The target is ribosome-binding factor A from a Planctomycetota bacterium.

Target sequence: MGERNNRRPDRKTLQLCKQVQHALTFALPETGSDSLLDAYIDEVQPAPDASRLLVSVRTQGDPLEVMQALHANTSRLRSAVAEAITRRKAPELAFQVL

Starting antibody Fv, with heavy (HC) and light (LC) chains each numbered sequentially: VH: QVQLQESGPGLVKPSETLSLTCTVSGFSVKSYRLHWVRQAPGKGLEWLGVIPPPGYTSYNTPFTSRLTISVDTSKNQFSLKLSSVTAADTAVYYCARVKKQYADHWGQGTLVTVSS VL: EIVLTQSPDFQSVTPKEKVTITCRASQSVKNRLHWYQQKPDQSPKLLIKHAKYLESGIPSRFSGSGSGTDFTLTINSLEAEDAATYYCQQMKGYRSTFGQGTKLEIK

Co-folded model of the target and the binder:
């Protein structure tokens, strides 16, 4: 893995991050997980590029329970992203709870 | 002390835009999903739309072309604009906070009459 | 769109009786079905959340049951103050719908 010389994501990558934030925002309440009902998607950023995104989640609940629920639902959440974007392959998603 | 309070003109002329503000206290508008609901006189509750925390909106289908819901985090308020109103839009308008997929707090409601 | 149909539309009841109100969803809403009470000239008040959990401050004579498409609100030993209109609401996802309402009157 070489060092990247991309200090600022390009416009298409930023557009993807917004599309992913939109898709995940509306997918969270549909997971069926009670822990995710008060969570929301605060930001989506390249980590490091369009192939893998960092999803920052905020919650009024227990951050550990939210993280566990995100991991348990990663496949469903990634599928929701795939349906919402035009790329052939949905980006990998990494989660953090703020 | 979670509170929501609707405000705006009580009378709006047909074809104009109905504009309402919900002022909240005891929580931040940026941290909760926020709904607008209305009730025509003598009728049932009608869901209008939602604005979840990042600011994306989803509207009940009949309203998608006329309804705008927005948030002002600096004033801790969220708003409803309904364009091209007719008498059918006469109703009591409620704002509500949603927690865990249920509306746990409601404003007191404000009547808006659409009349010449 | 998920349609919620309540039954009955109206019921006149005697105090102390048991009252049952039903709500049927056009497709499964799992447990994301909530019940509200609305008295004349008042805002709706949450009674039951997620089909069966009583909201804090609501009398224990209220209960809810069901999942999927068929839900019931029960009032055991009706009191005069329970005269109101009752609504079910679904929030399976980010969108929501209400039932048409059930009005209860005291004989």
């Amino acid at each position: 893995m070489g060092e990247r010389n991309n200090r600022r994501p390009d416009r298409k990558t930023l557009q993807l991050c917004k599309q992913v934030q939109h898709a995940l925002t509306f997918a969270l309440p549909e997971t069926g997980s009670d822990s995710l009902l008060d969570a929301y998607i605060d930001e989506v950023q390249p980590a490091p590029d369009a192939s893998r995104l960092l999803v920052s989640v905020r919650t009024q609940g227990d951050p550990l329970e939210v993280m566990q629920a995100l991991h348990a639902n990663t496949s469903r959440l990634r599928s929701a992203v795939a349906e919402a974007i035009t790329r052939r392959k949905a980006p990998e998603l990494a989660f953090q709870v703020l | 002390q979670v509170q929501l309070q609707e405000s705006g003109p009580g009378l709006v002329k047909p074809s104009e835009t109905l504009s309402l503000t919900c002022t909240v206290s005891g929580f931040s508008v940026k941290s909760y999903r926020l709904h607008w609901v209305r009730q025509a006189p003598g009728k049932g509750l009608e869901w209008l739309g939602v604005i979840p925390p990042p600011g994306y909106t989803s509207y009940n289908t009949p309203f998608t072309s006329r309804l705008t819901i927005s948030v002002d985090t600096s004033k801790n308020q969220f708003s409803l604009k309904l364009s091209s109103v007719t008498a059918a839009d006469t109703a009591v308008y409620y704002c509500a906070r949603v927690k865990k997929q249920y509306a746990d707090h409601w404003g007191q409601g404000t009547l808006v009459t659409v009349s010449s | 769109e998920i349609v919620l149909t309540q039954s009955p539309d109206f019921q006149s009841v005697t105090p102390k009786e048991k009252v049952t109100i039903t709500c049927r969803a056009s497709q499964s809403v799992k447990n994301r079905l909530h019940w509200y009470q609305q008295k004349p000239d008042q805002s709706p008040k949450l009674l039951i959340k997620h089909a069966k959990y009583l909201e804090s401050g609501i009398p224990s004579r209220f209960s809810g049951s069901g999942s999927g498409t068929d839900f019931t609100l029960t009032i055991n030993s009706l009191e005069a103050e329970d005269a109101a209109t009752y609504y079910c609401q679904q929030m399976k996802g980010y969108r929501s719908t209400f039932g048409q309402g059930t009005k209860l009157e005291i004989k």

All structures and binding effects here are computed and would need confirming by experiment.

## Candidate 1

The HC Pro54→Gly variant shows poorer predicted binding. Proline rests against target Thr25, whereas glycine makes no lasting contact. Nearby, HC Pro52 leaves target Phe26, and HC Tyr56 loses its hydrogen bond to target Gln21. The rigid ring probably helps shape this loop, CDR-H2. The starting design remains the baseline.

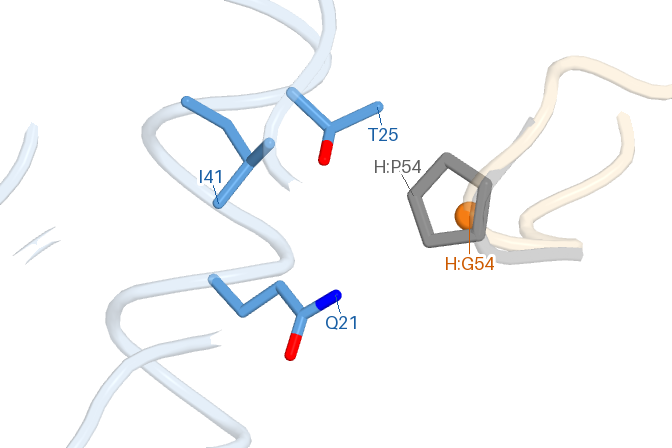
HC Pro54→Gly, with the old side chain in gray, the new residue in orange and target Gln21, Thr25 and Ile41 in blue. Throughout, dashed lines are the polar contacts of just the one model drawn; the text goes by what most predictions agree on, which may be fewer bonds.

## Candidate 2

With HC Lys99→Arg introduced, modelled affinity rises. The CDR-H3 lysine only grazes target Asp38, but arginine forms a salt bridge with it, plausibly because its longer, broader side chain reaches the carboxylate more easily. The substitution joins the baseline.

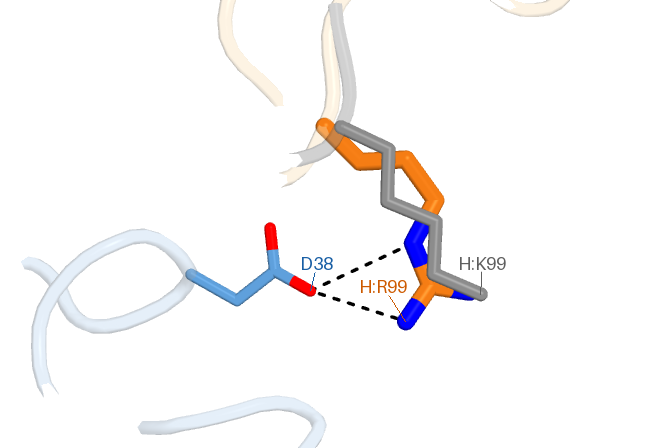
HC Lys99→Arg with target Asp38.

## Candidate 3

The HC Arg33→Lys variant is predicted to bind more avidly than the baseline. In CDR-H1, arginine hydrogen-bonds to the backbone of target Leu37 and Ala39, while lysine keeps only the Leu37 bond. HC Pro52 also leaves target Phe26, and LC Tyr94 loses a hydrogen bond to the target Thr25 backbone. These losses do not explain the improvement. Lys33 is carried forward.

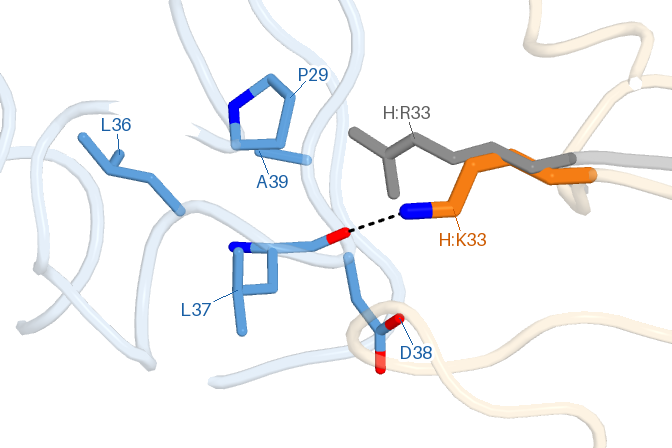
HC Arg33→Lys with target Pro29, Leu36, Leu37, Asp38 and Ala39.

## Candidate 4

With HC Ser31→Phe, binding holds steady in the model. Serine skims target Tyr40 and Gln60, and the phenyl ring settles against both, but HC Lys100 loses its packing against target Asp38. The gain and loss may cancel. The baseline keeps serine.

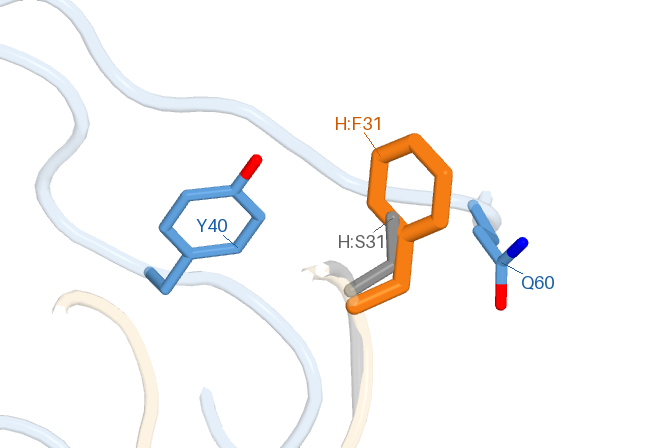
HC Ser31→Phe with target Tyr40 and Gln60.

## Candidate 5

The variant combining HC Ser31→Glu, HC Ser58→Asn and LC Arg95→Ile shows poorer predicted binding. Before and after, HC position 31 brushes target Tyr40 and Gln60, HC position 58 lies against target Phe26, and LC position 95 has no stable contact. The contacts offer no explanation, and the baseline stands.

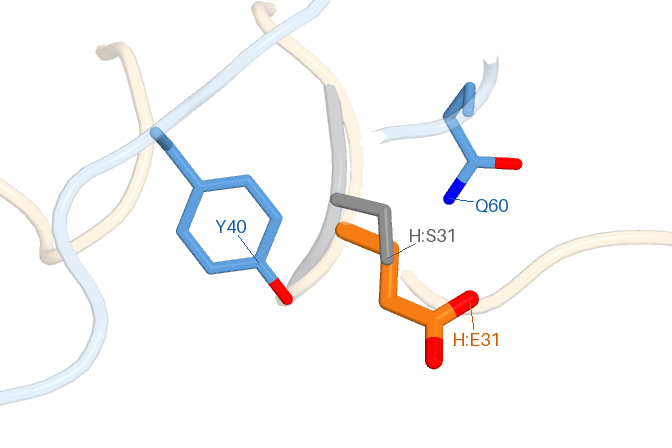
HC Ser31→Glu with target Tyr40 and Gln60.

## Candidate 6

With HC Tyr56→Arg, HC Ser58→Ile and LC Gly93→Ser introduced, computed affinity falls sharply. Tyr56 covers the target's helical residues Gln21, His22, Thr25 and Phe26 and hydrogen-bonds to Gln21; arginine keeps none of this. Ile58 gives up serine's contact with target Phe26, while LC position 93 stays peripheral.

Contacts shift elsewhere too, including a new salt bridge from HC Lys33 to target Asp38. Losing the aromatic ring is the likeliest cause of the fall, though it is not tested alone. Nothing is kept.

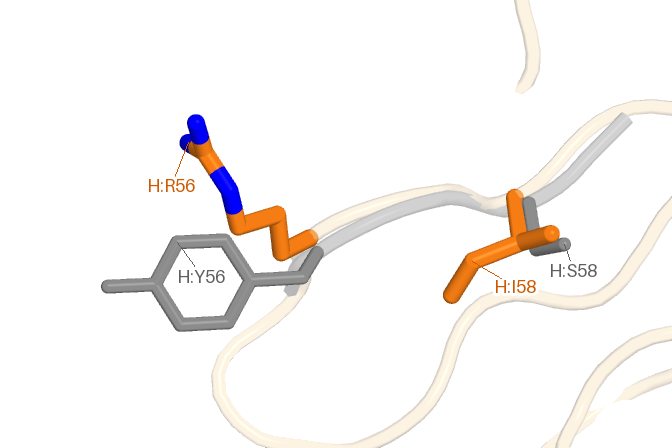
HC Tyr56→Arg and Ser58→Ile, with the old binder laid onto the new pose and no target residue close enough to draw.

## Candidate 7

The variant with HC Ser31→Glu, HC Gln101→Ser and LC Ser96→Ala is expected to bind more avidly than the baseline. Glu31 still only brushes target Tyr40 and Gln60, Ser101 gives up glutamine's contacts with target Pro29 and Leu37, and LC position 96 has no lasting contact either way.

Elsewhere, LC Arg32 and LC Tyr94 gain hydrogen bonds to the target backbone at Gly32 and Thr25 respectively, while HC Ser58 leaves target Phe26. The light chain may sit more snugly, but no single substitution can take the credit. All three enter the baseline.

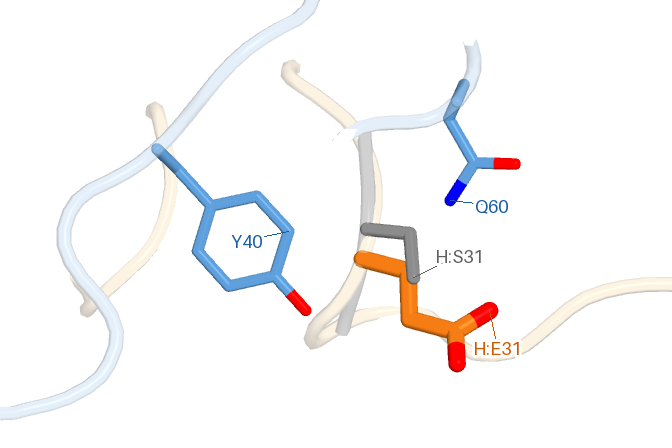
HC Ser31→Glu beside target Tyr40 and Gln60.

## Candidate 8

When HC Pro54→Gly is tried on this baseline, modelled binding drops. Proline now leans on target Gln21, a contact glycine cannot hold, and HC Lys100 loses its packing against target Asp38. The same outcome in two backgrounds supports a role for the ring's shape or stiffness. Proline stays.

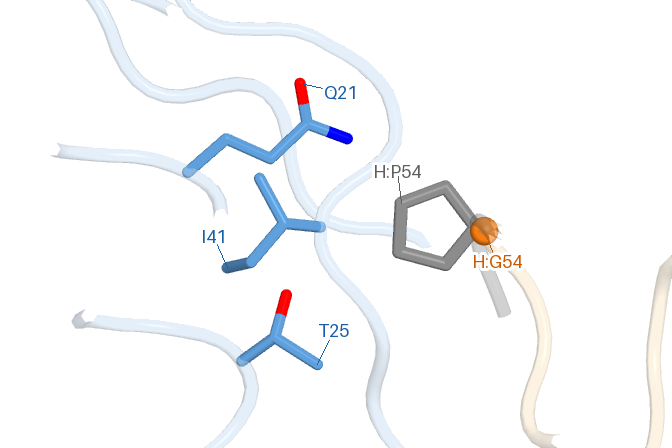
HC Pro54→Gly with target Gln21, Thr25 and Ile41.

## Candidate 9

The HC Ala103→Phe variant shows essentially unchanged predicted binding. Neither side chain engages the target from this CDR-H3 position, so the extra bulk apparently adds little. Target Asp38 gains a salt bridge with HC Lys33 and loses packing from HC Lys100. Alanine is retained.

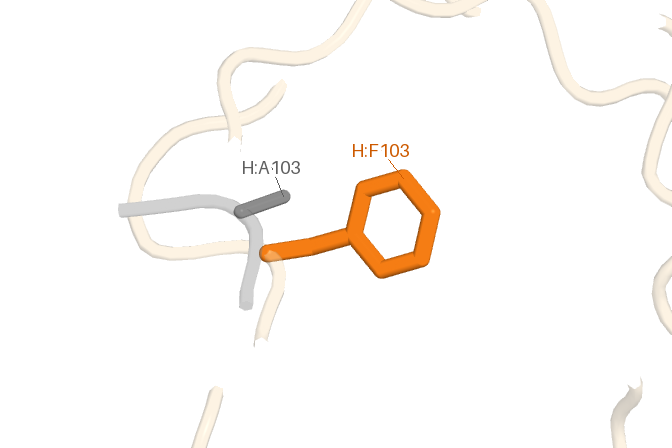
HC Ala103→Phe, with no target residue near enough to draw.

## Candidate 10

With HC Pro53→Trp, LC Gly93→Trp and LC Tyr94→Gln introduced, predicted affinity falls steeply. Trp53 keeps proline's contact with target Tyr40. In CDR-L3, Trp93 turns a glancing contact with target Glu30 into a close one and hydrogen-bonds to it through its own backbone. Gln94 retains target Phe26 and Pro29 but loses tyrosine's packing and hydrogen bond at Thr25.

Hydrogen bonds from HC Tyr32 to target Gln60 and from HC Lys33 to target Leu37 also disappear, suggesting that the substitutions together disturb the wider fit. None is kept.

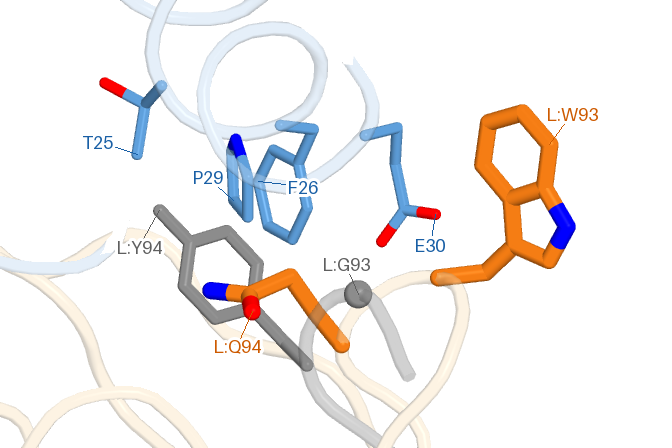
LC Tyr94→Gln and Gly93→Trp with target Thr25, Phe26, Pro29 and Glu30.

## Candidate 11

The variant with LC Arg32→Leu, LC Gly93→Leu and LC Tyr94→Arg is predicted to bind far less avidly than the baseline. In the baseline, Arg32 engages target Gly32, Asp34 and Leu37, Gly93 skims target Pro29 and Glu30, and Tyr94 covers target Thr25, Phe26 and Pro29. The variant cannot be placed reliably on the target, so its contacts are unknown. The baseline is unchanged.

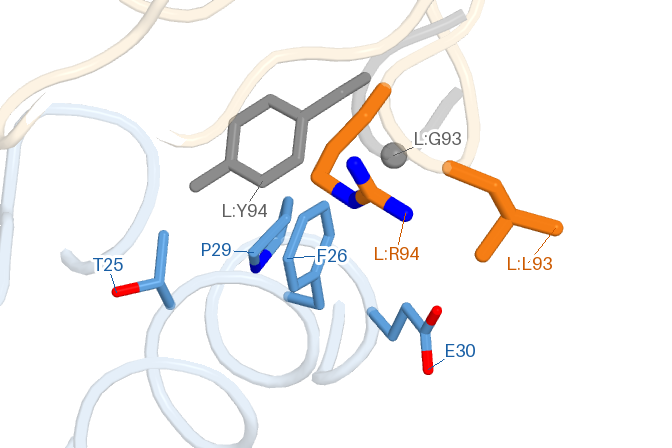
LC Tyr94→Arg and Gly93→Leu with target Thr25, Phe26, Pro29 and Glu30.

## Candidate 12

With LC Arg32→Leu alone, computed binding holds steady. This CDR-L1 position stays against target Leu37 but loses its salt bridge to Asp34 and hydrogen bond to the Gly32 backbone. HC Lys100 now pairs with target Asp34, which may compensate. Candidate 11's decline therefore probably involves LC position 93 or 94. The baseline keeps arginine.

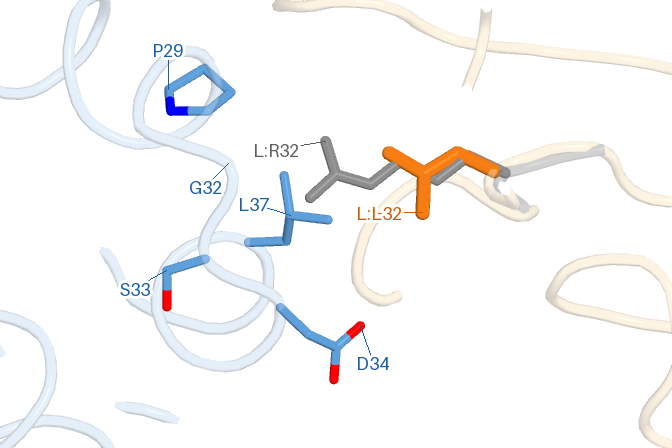
LC Arg32→Leu with target Pro29, Gly32, Ser33, Asp34 and Leu37.

## Candidate 13

The variant combining HC Thr57→Ile, LC Arg32→Lys and LC Tyr94→Phe shows poorer predicted binding. HC position 57 remains at the edge of target Phe26. Lys32 and Phe94 preserve the original packing, and lysine keeps the salt bridge to target Asp34, but the hydrogen bonds to the target backbone at Gly32 and Thr25 vanish. Packing also lapses between HC Pro54 and target Gln21, and between HC Arg99 and target Asp38.

Since LC position 32 tolerates leucine, the missing tyrosine hydroxyl is a plausible but unproven cause. The set is dropped.

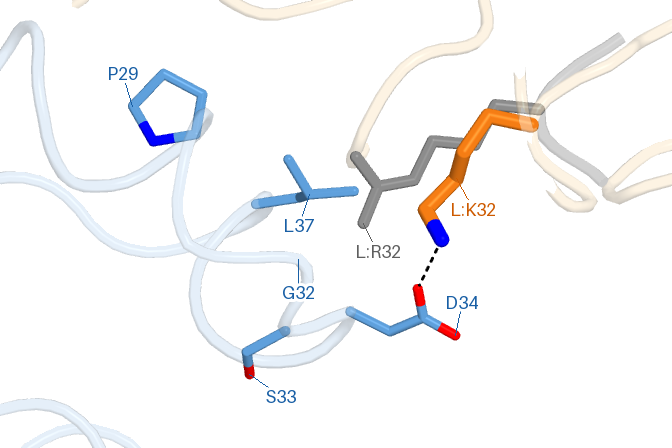
LC Arg32→Lys with target Pro29, Gly32, Ser33, Asp34 and Leu37.

## Candidate 14

With LC Arg95→Ile introduced, modelled affinity stays about level. Neither residue holds a target contact, although HC Arg99 gains one with target Gln60. With Ile95 tolerated and HC Glu31 already in the baseline, suspicion for candidate 5 shifts toward HC Ser58→Asn or the combination. Ile95 is not adopted.

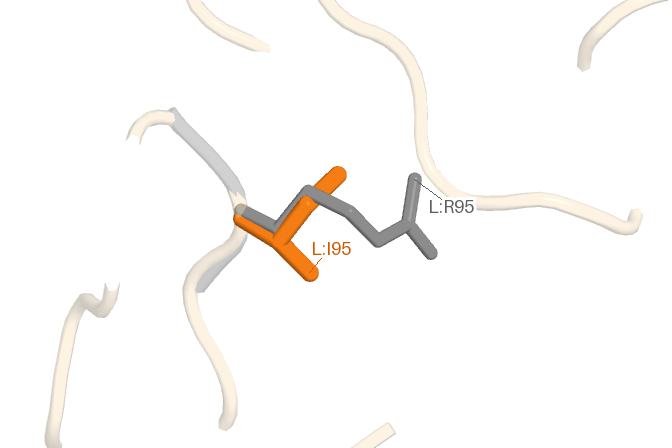
LC Arg95→Ile, with no target residue close enough to show.

## Candidate 15

The variant with HC Pro52→Gly, HC Pro54→Leu and LC Lys92→His is expected to bind less avidly than the baseline. Position 52 has no stable contact either way, Leu54 trades target Gln21 for Tyr40 and Asp42, and His92 meets target Glu30 more fully than lysine does.

However, HC Tyr32 loses its hydrogen bond to target Gln60, and HC Arg99 and Lys100 lose their packing against target Asp38. Removing the prolines may loosen CDR-H2, though the effects cannot be separated. The baseline stands.

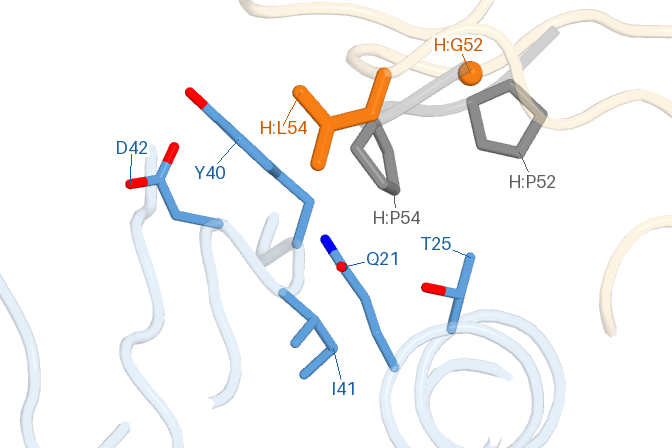
HC Pro54→Leu and Pro52→Gly with target Gln21, Thr25, Tyr40, Ile41 and Asp42.

## Candidate 16

With HC Pro52→Phe, binding holds steady in the model. Phenylalanine reaches target Thr25 and Phe26, which proline no longer engages. Meanwhile, LC Tyr94 loses its hold on target Thr25 and Pro29 and picks up Glu30. The rings may be competing for the same patch. Proline is kept.

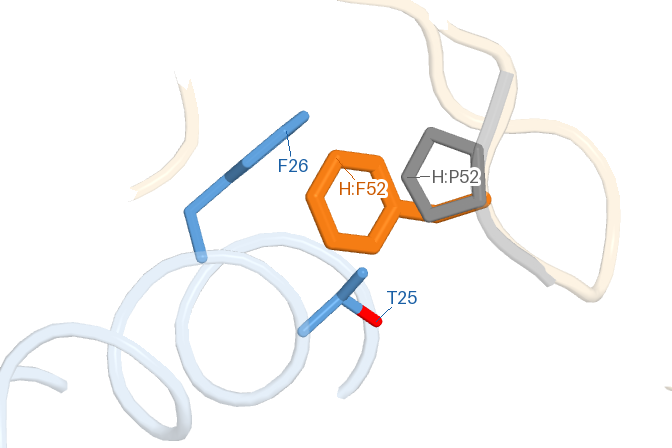
HC Pro52→Phe with target Thr25 and Phe26.

## What the predictions favor

The best design is candidate 7, predicted to bind far better than the start. It carries HC Ser31→Glu, Arg33→Lys, Lys99→Arg and Gln101→Ser, plus LC Ser96→Ala.

Final sequence: VH: QVQLQESGPGLVKPSETLSLTCTVSGFSVKEYKLHWVRQAPGKGLEWLGVIPPPGYTSYNTPFTSRLTISVDTSKNQFSLKLSSVTAADTAVYYCARVRKSYADHWGQGTLVTVSS VL: EIVLTQSPDFQSVTPKEKVTITCRASQSVKNRLHWYQQKPDQSPKLLIKHAKYLESGIPSRFSGSGSGTDFTLTINSLEAEDAATYYCQQMKGYRATFGQGTKLEIK

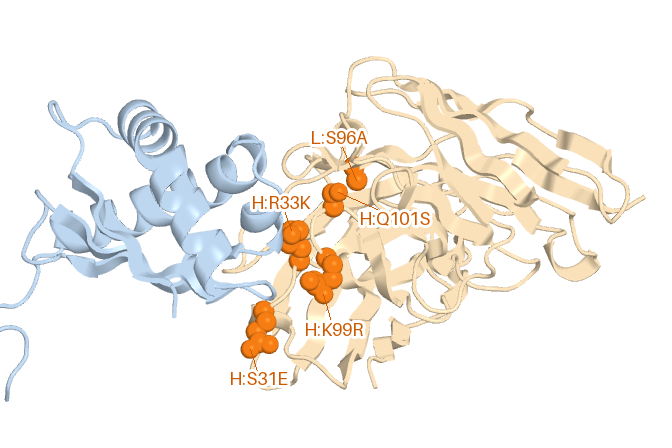
The final complex, with the target pale blue, the binder pale orange and side chains that differ from the start as orange spheres.

Against the target's helical face from Gln21 to Pro29, the predictions favor tyrosines at HC 56 and LC 94, the latter also hydrogen-bonding to the Thr25 backbone. Every candidate replacing either fares worse, though always with other substitutions present. Proline is preferred at HC 54, while HC Pro53 and HC Tyr32 cover target Tyr40 and Gln60 respectively.

Around target Asp34, Leu37 and Asp38, the predictions favor basic side chains of the appropriate shape: arginine at HC 99 and lysine at HC 33, alongside the existing HC Lys100. LC position 32 is more forgiving, accepting arginine or leucine against target Leu37.

The predictions argue against glycine at HC 54 and against combinations that remove either of the helix-facing tyrosines. Phenylalanine at HC 31, 52 or 103 brings no computed benefit, so any new contact is best weighed against what is lost elsewhere in the interface.